# Fitting a helical minibinder to CheD

A binder for this site on CheD, a probable bacterial chemoreceptor glutamine deamidase, must cover exposed aliphatic and aromatic side chains while accommodating the charges and backbone polar groups scattered among them. The starting design approaches this mixed surface with two helices joined by a short loop.

Target sequence: MDDYKEKPYFLYPSALYASKEPIWITTVLGSCVAVCMWDPVLKMGGMNHYMLPYWNGNGLASPKFGNIAIDKLIKRMENLGSNRRNLIAKVFGGGEVIETTIGLFHIGDRNIKIAEELLADYRINIKGSSTGGKQGRKIYFNTYTGVVKQKFVRKQNFG

Starting binder: NRYTLEEIIEAFEIALTMAESSFLFIKEFEDELDEENRKEFFRNFLRVTEEIFEDFKDALRKLKEREEEEEEGEEQ

All structures and binding changes described here are computational predictions, not observations. Each round mutates the current lead, initially the starting design, and is judged against it.

## The central face of helix 1

Provided Y3→Q + S21→Q + L33→M is present, the binder's hold on the target is predicted to stay about the same, so the lead is unchanged. Binder S21 rests on target P13. The longer glutamine also reaches target L29 and C32 and hydrogen-bonds to H49 and the backbone of V28 and G30. Desolvating these polar groups, or losing binder E10's hydrogen bond to target N56, may offset the gain. Binder M33 still meets target F10, and position 3 stays off the interface.

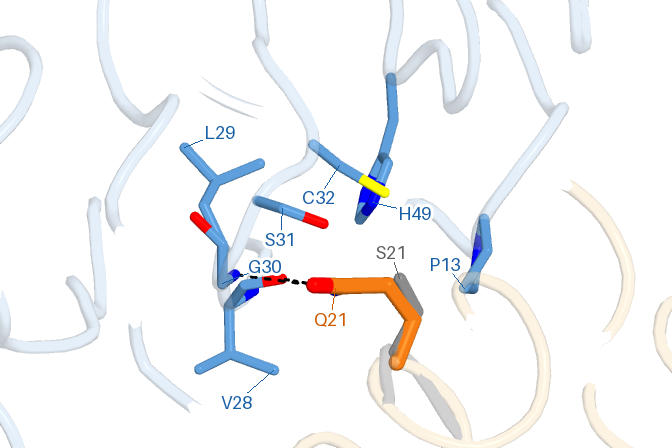
S21→Q near target P13, V28, L29, G30, C32 and H49, with the old side chain gray, the new one orange and target residues blue. In every panel, a dashed line is a polar contact in that particular model; a bond that most other predictions lack is treated as absent in the text.

Predicted engagement of the target wanes with E7→M + I9→L + M18→R + R47→M, and the variant is dropped. Binder R18 lies against target M51 as the methionine did, but brings positive charge close to target K64, a plausible source of repulsion. Binder position 9 also trades target F105 for L104, while positions 7 and 47 contribute little before or after.

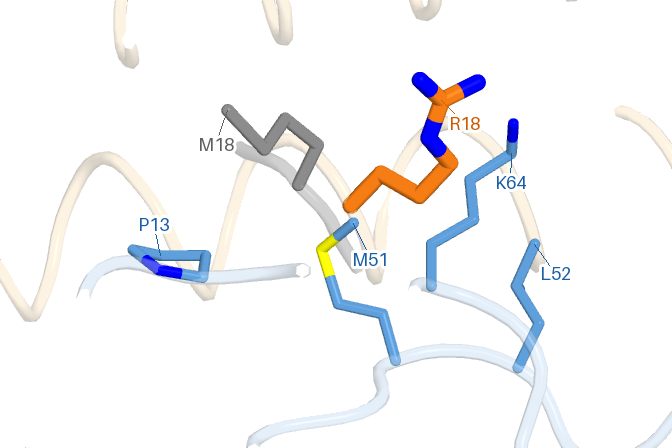
M18→R with target P13, M51, L52 and K64.

The I14→V + M18→R + E20→F variant is predicted to bind far less strongly and is discarded. The binder shifts, and its R18 again sits near target K64. Of the target patch formed by M51, L52, K64 and F65, the smaller binder V14 retains only L52. Binder F20 lies against target V97, I98, Q156 and F158 but gives up the glutamate's hydrogen bonds to S31. Any of these changes could contribute.

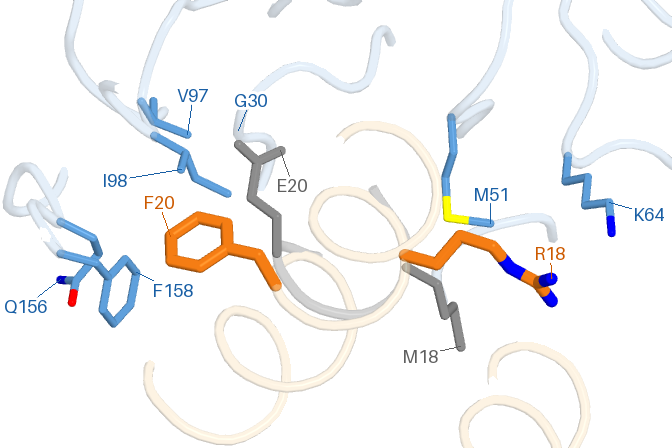
E20→F and M18→R with target M51, K64, V97, I98, Q156 and F158.

For E20→Q + L24→Y + F25→Q + F29→L, we would expect much weaker binding than the current lead's, and the lead therefore stands. No reliable binding arrangement emerges. In the lead, binder L24, F25 and F29 surround target V28, with F25 also covering Y12 and F29 reaching F10, T26, T27 and K138. Disturbing this whole nonpolar cluster may be too much, although binder E20's bonding to target S31 is also at stake.

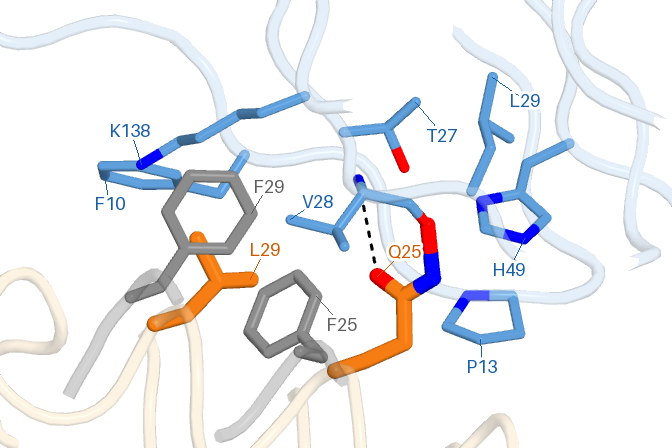
F29→L and F25→Q with target F10, P13, T27, V28 and K138.

With T17→Y + M18→I + E28→W, the binder's modelled hold loosens greatly, and the mutations are abandoned. Again the binder finds no dependable placement. In the lead, its T17 grazes target S31, C32, M51 and I107, M18 meets M51, and E28 lies against V28 and V153. The large new rings may not fit these spaces.

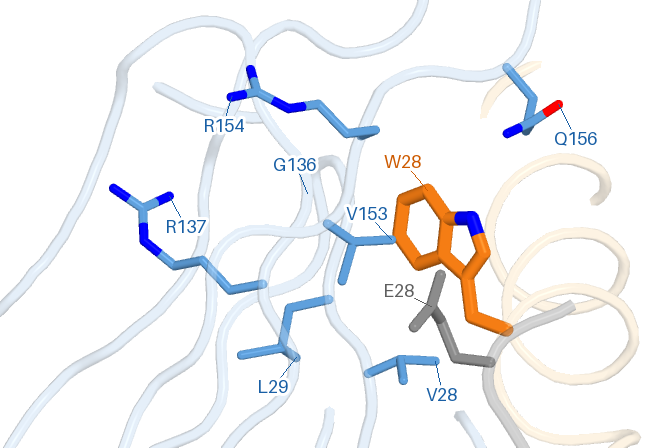
E28→W with target V28, L29, V153, R154 and Q156.

Computed engagement intensifies with I14→L + E20→H + D58→S, which becomes the current lead. Binder L14 preserves the isoleucine's whole patch. Binder H20 gives up the bonds to target S31 but packs against V97, I98 and F158, showing that those bonds are dispensable in this combination. On helix 2, binder S58 hydrogen-bonds to target N58, which the aspartate only brushed, and binder D55 gains hydrogen bonds to target N58 and the L60 backbone. The credit cannot be divided among the mutations.

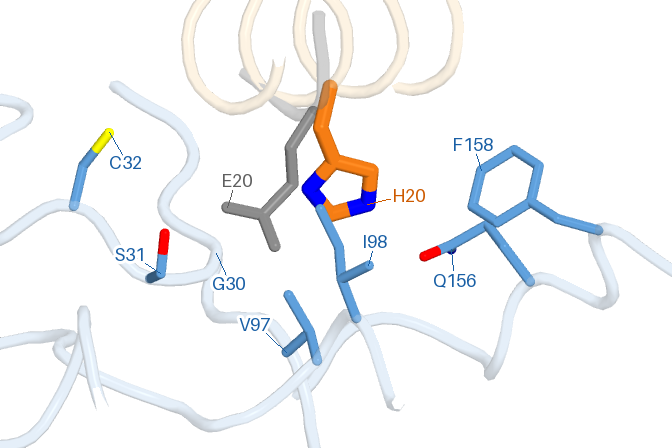
E20→H with target S31, V97, I98, Q156 and F158.

## The acidic contacts of both helices

The F25→M + L33→I + E51→S + D55→E variant is expected to bind much less strongly and is not retained. Its position on the target is uncertain. In the lead, binder E51 and D55 both form salt bridges with target K64, and E51 hydrogen-bonds to S62. Serine cannot supply that charge, which offers one explanation, but binder residues 25 and 33, both on target F10, change too.

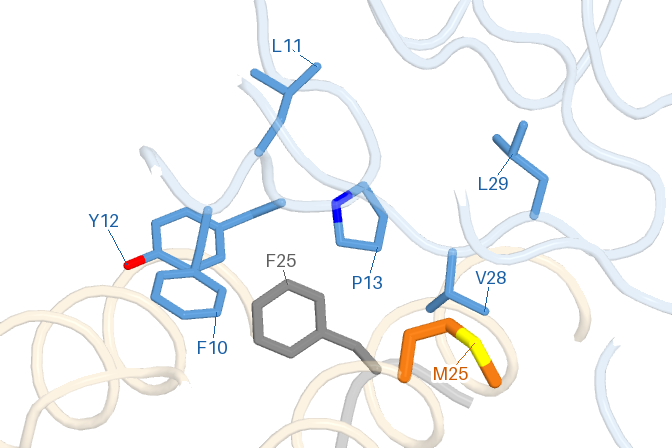
F25→M, laid onto the earlier design's pose, with target F10, Y12, P13 and V28.

For E7→D + D34→S + D55→E, we would expect binding on par with the current lead's, so the lead stays. Binder E55 loses the aspartate's hydrogen bonds and its bridge to target K64, S34 loses the bridge to target K7, and D7 only skims target N56 and N58. Binder K62 gains a hydrogen bond to target N58. The lost pairings seem individually expendable, perhaps because water competes for them.

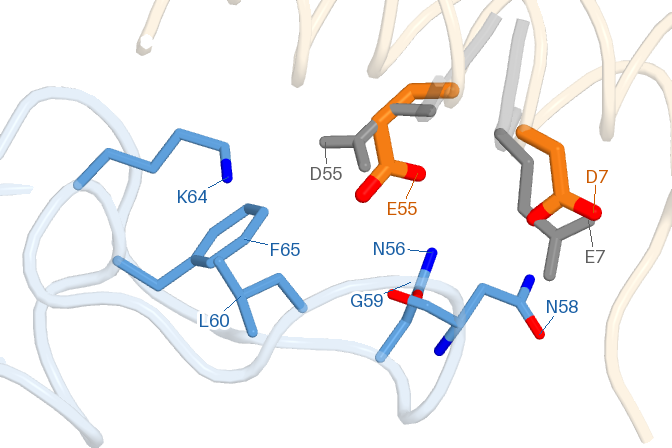
D55→E and E7→D with target N56, N58, L60, K64 and F65.

Given E13→D + E40→V + E51→D, the binder's hold is predicted to loosen, and the variant is set aside. Both shortened acids keep their charge but lose their partners: binder D13 no longer bridges to target R110, and D51 loses its bonds to target K64 and S62. Binder V40 still rests on target Y12. Reach appears to matter as well as charge, although neither shortening is tested alone.

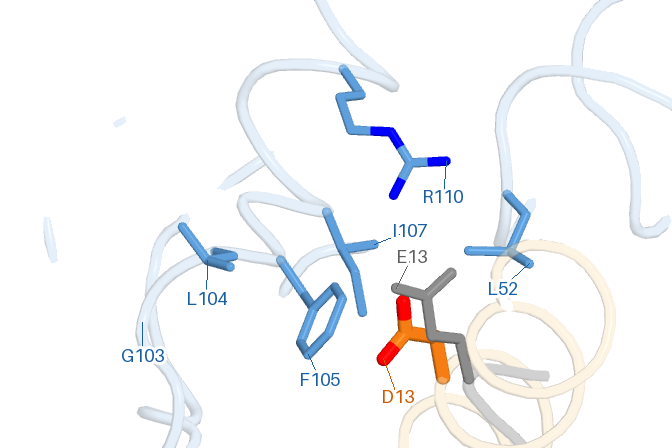
E13→D with target L52, F105, I107 and R110.

## The flanks of helix 1

Predicted engagement grows stronger with E7→N + K27→R, and both mutations pass into a new lead. Binder N7 keeps the contact with target N58 and adds a hydrogen bond to N56. Where binder K27 lay against target Q156, the arginine packs along R154 and hydrogen-bonds to its backbone, an interaction well suited to a guanidinium group. Neighbouring binder E28 gains a salt bridge to target K138.

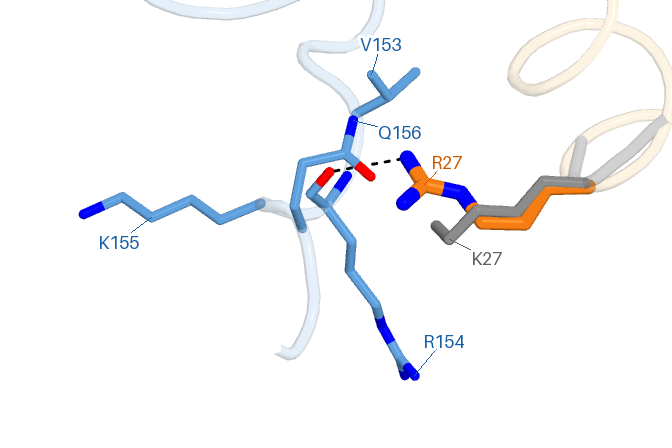
K27→R with target V153, R154, K155 and Q156.

The F12→L + L24→A variant is predicted to bind about as strongly, leaving the lead in place. Binder position 12 makes no lasting contact, and alanine at 24 still touches target V28, so leucine's bulk seems unnecessary. The binder's R27 hydrogen bond and E28 salt bridge disappear without evident net cost, while its F23 regains contact with target F158.

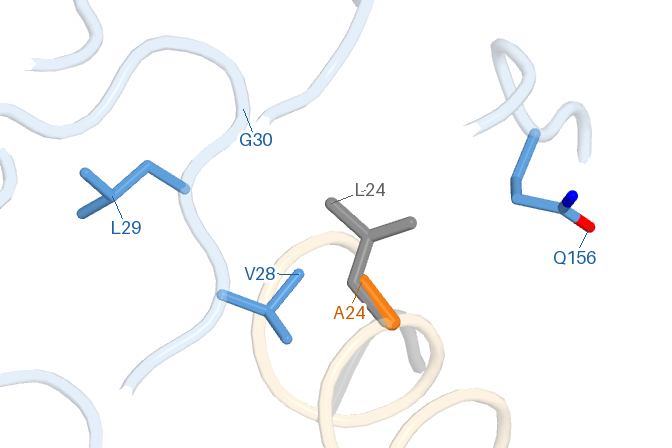
L24→A with target V28, L29, G30 and Q156.

For E13→I + F23→Y + E75→D, expected binding roughly matches the current lead's, and nothing is carried forward. Binder I13 gives up target R110 and L52 but packs against L104 and I107, suggesting that nonpolar contact can replace the salt bridge. Binder Y23 meets target Q156 as phenylalanine did, and position 75 stays clear of the target.

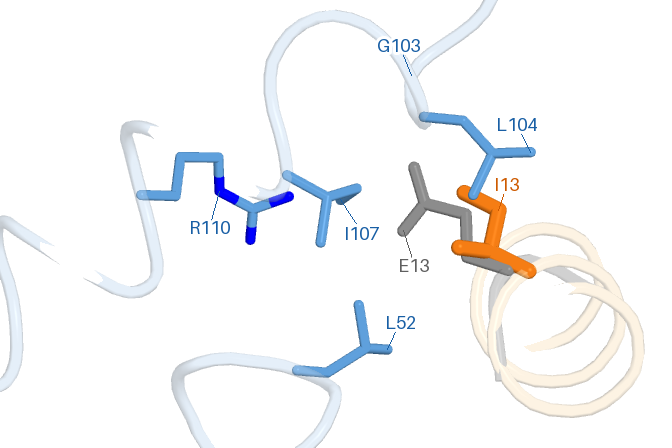
E13→I with target L52, L104, I107 and R110.

## The helical turn and the hydrophobic patches

Provided E32→P + E40→Y is present, the modelled hold loosens sharply, so the pair is rejected. Binder E32 packed on target F10 and bridged to K138; proline does neither and may distort the end of helix 1, since neighbouring E28 and L33 also lose contacts. Binder Y40 covers target F10 and Y12 but forfeits the glutamate's hydrogen bond to Y12.

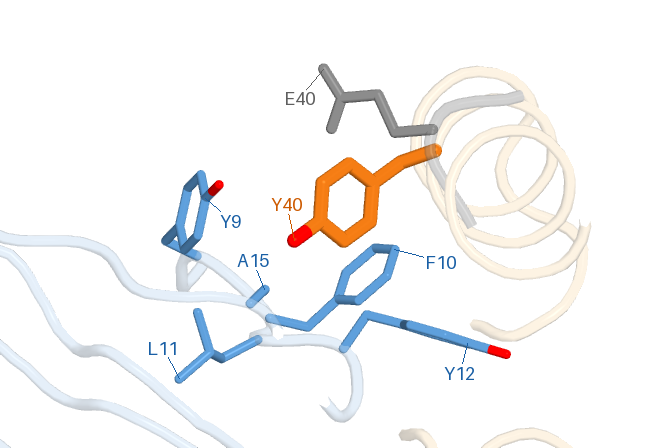
E40→Y with target Y9, F10, L11 and Y12.

Computed engagement falls steeply with E13→G + L16→A + L33→K + E54→Q, and the lead is kept. No convincing complex forms. Glycine removes the binder side chain that met target L52, I107 and R110 and may destabilize the helix, while lysine puts charge where binder L33 covered target F10. Binder L16 and E54 had only marginal contacts.

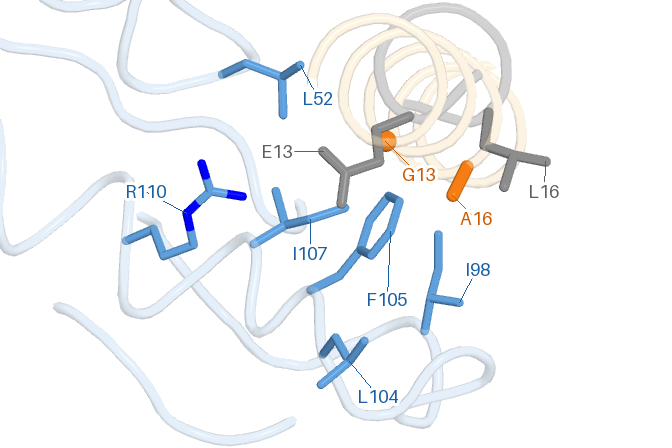
E13→G and L16→A with target L52, I98, F105, I107 and R110.

The E10→N + F25→L + E40→Y variant is predicted to bind less strongly and goes no further. Binder N10 retains target L52, and L25 keeps F10, Y12 and V28 while adding P13, so packing does not explain the decline. Polar losses might: binder Y40 again lacks the hydrogen bond to target Y12, and binder N44 loses its bond to the target's P13 backbone.

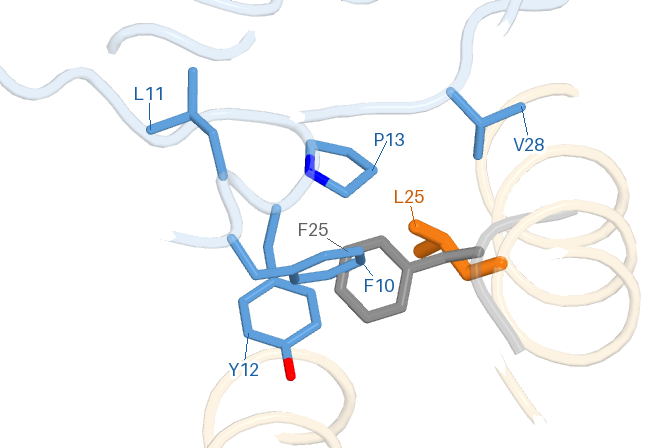
F25→L with target F10, Y12, P13 and V28.

For T17→V + M18→L + F25→M + F41→L, we would expect stronger binding, and this variant becomes the lead. Binder V17 replaces a hydroxyl with a methyl beside target M51 and gains I107, a plausible hydrophobic benefit. Binder L18 stays on target M51, L41 stays on Y12, and M25 exchanges F10 for T27 while keeping Y12 and V28. Elsewhere, binder E10 bridges to target R110 and E32 hydrogen-bonds to Y140, although E28 loses its bridge to K138. F25→M also appeared in a much poorer variant, so its accompanying mutations evidently matter.

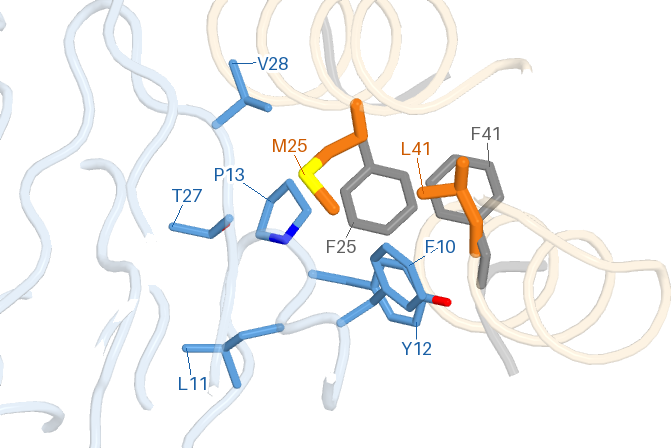
F25→M and F41→L with target F10, Y12, P13, T27 and V28.

## The assembled interface

The best design overall combines E7→N + I14→L + T17→V + M18→L + E20→H + F25→M + K27→R + F41→L + D58→S. It is predicted to bind far better than the starting design, through a confidently modelled interface.

Final binder: NRYTLENIIEAFELALVLAHSSFLMIREFEDELDEENRKELFRNFLRVTEEIFEDFKSALRKLKEREEEEEEGEEQ

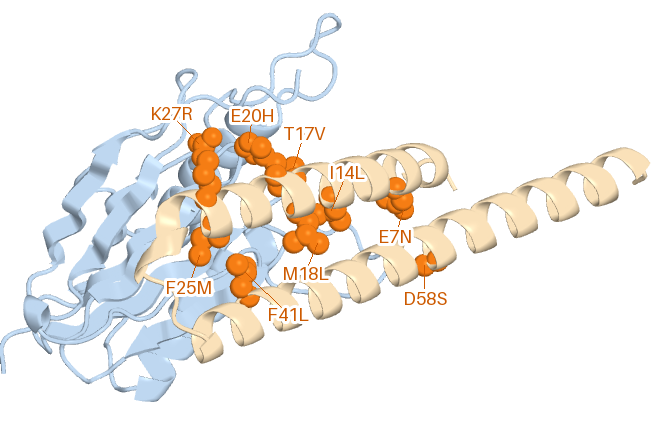
The whole final complex, with the target pale blue, the binder pale orange and side chains that differ from the start as orange spheres.

Because mutations arrive in groups, preferences at single positions remain inferences. The predictions favor aliphatic side chains at binder positions 14, 17 and 18 over target M51 and its neighbours, with histidine at 20 against V97, I98 and F158. Around target F10, Y12 and V28, they favor nonpolar residues at binder 25, 29, 33 and 41, though 25 and 41 need not be aromatic.

At the margins, they favor binder glutamates at 32 and 51, reaching target K138 and K64, and at 40 beside Y12. Binder position 13 accepts glutamate or isoleucine. Binder N7 and S58 offer neutral hydrogen bonds to the target's N56–N58 loop, and R27 reaches its R154 backbone. The changes to avoid, all seen in variants with weaker predicted binding, are positive charge at binder 18 or 33, large rings at 17, 28 or 40, shorter side chains at 51, aspartate or glycine at 13, and proline at 32.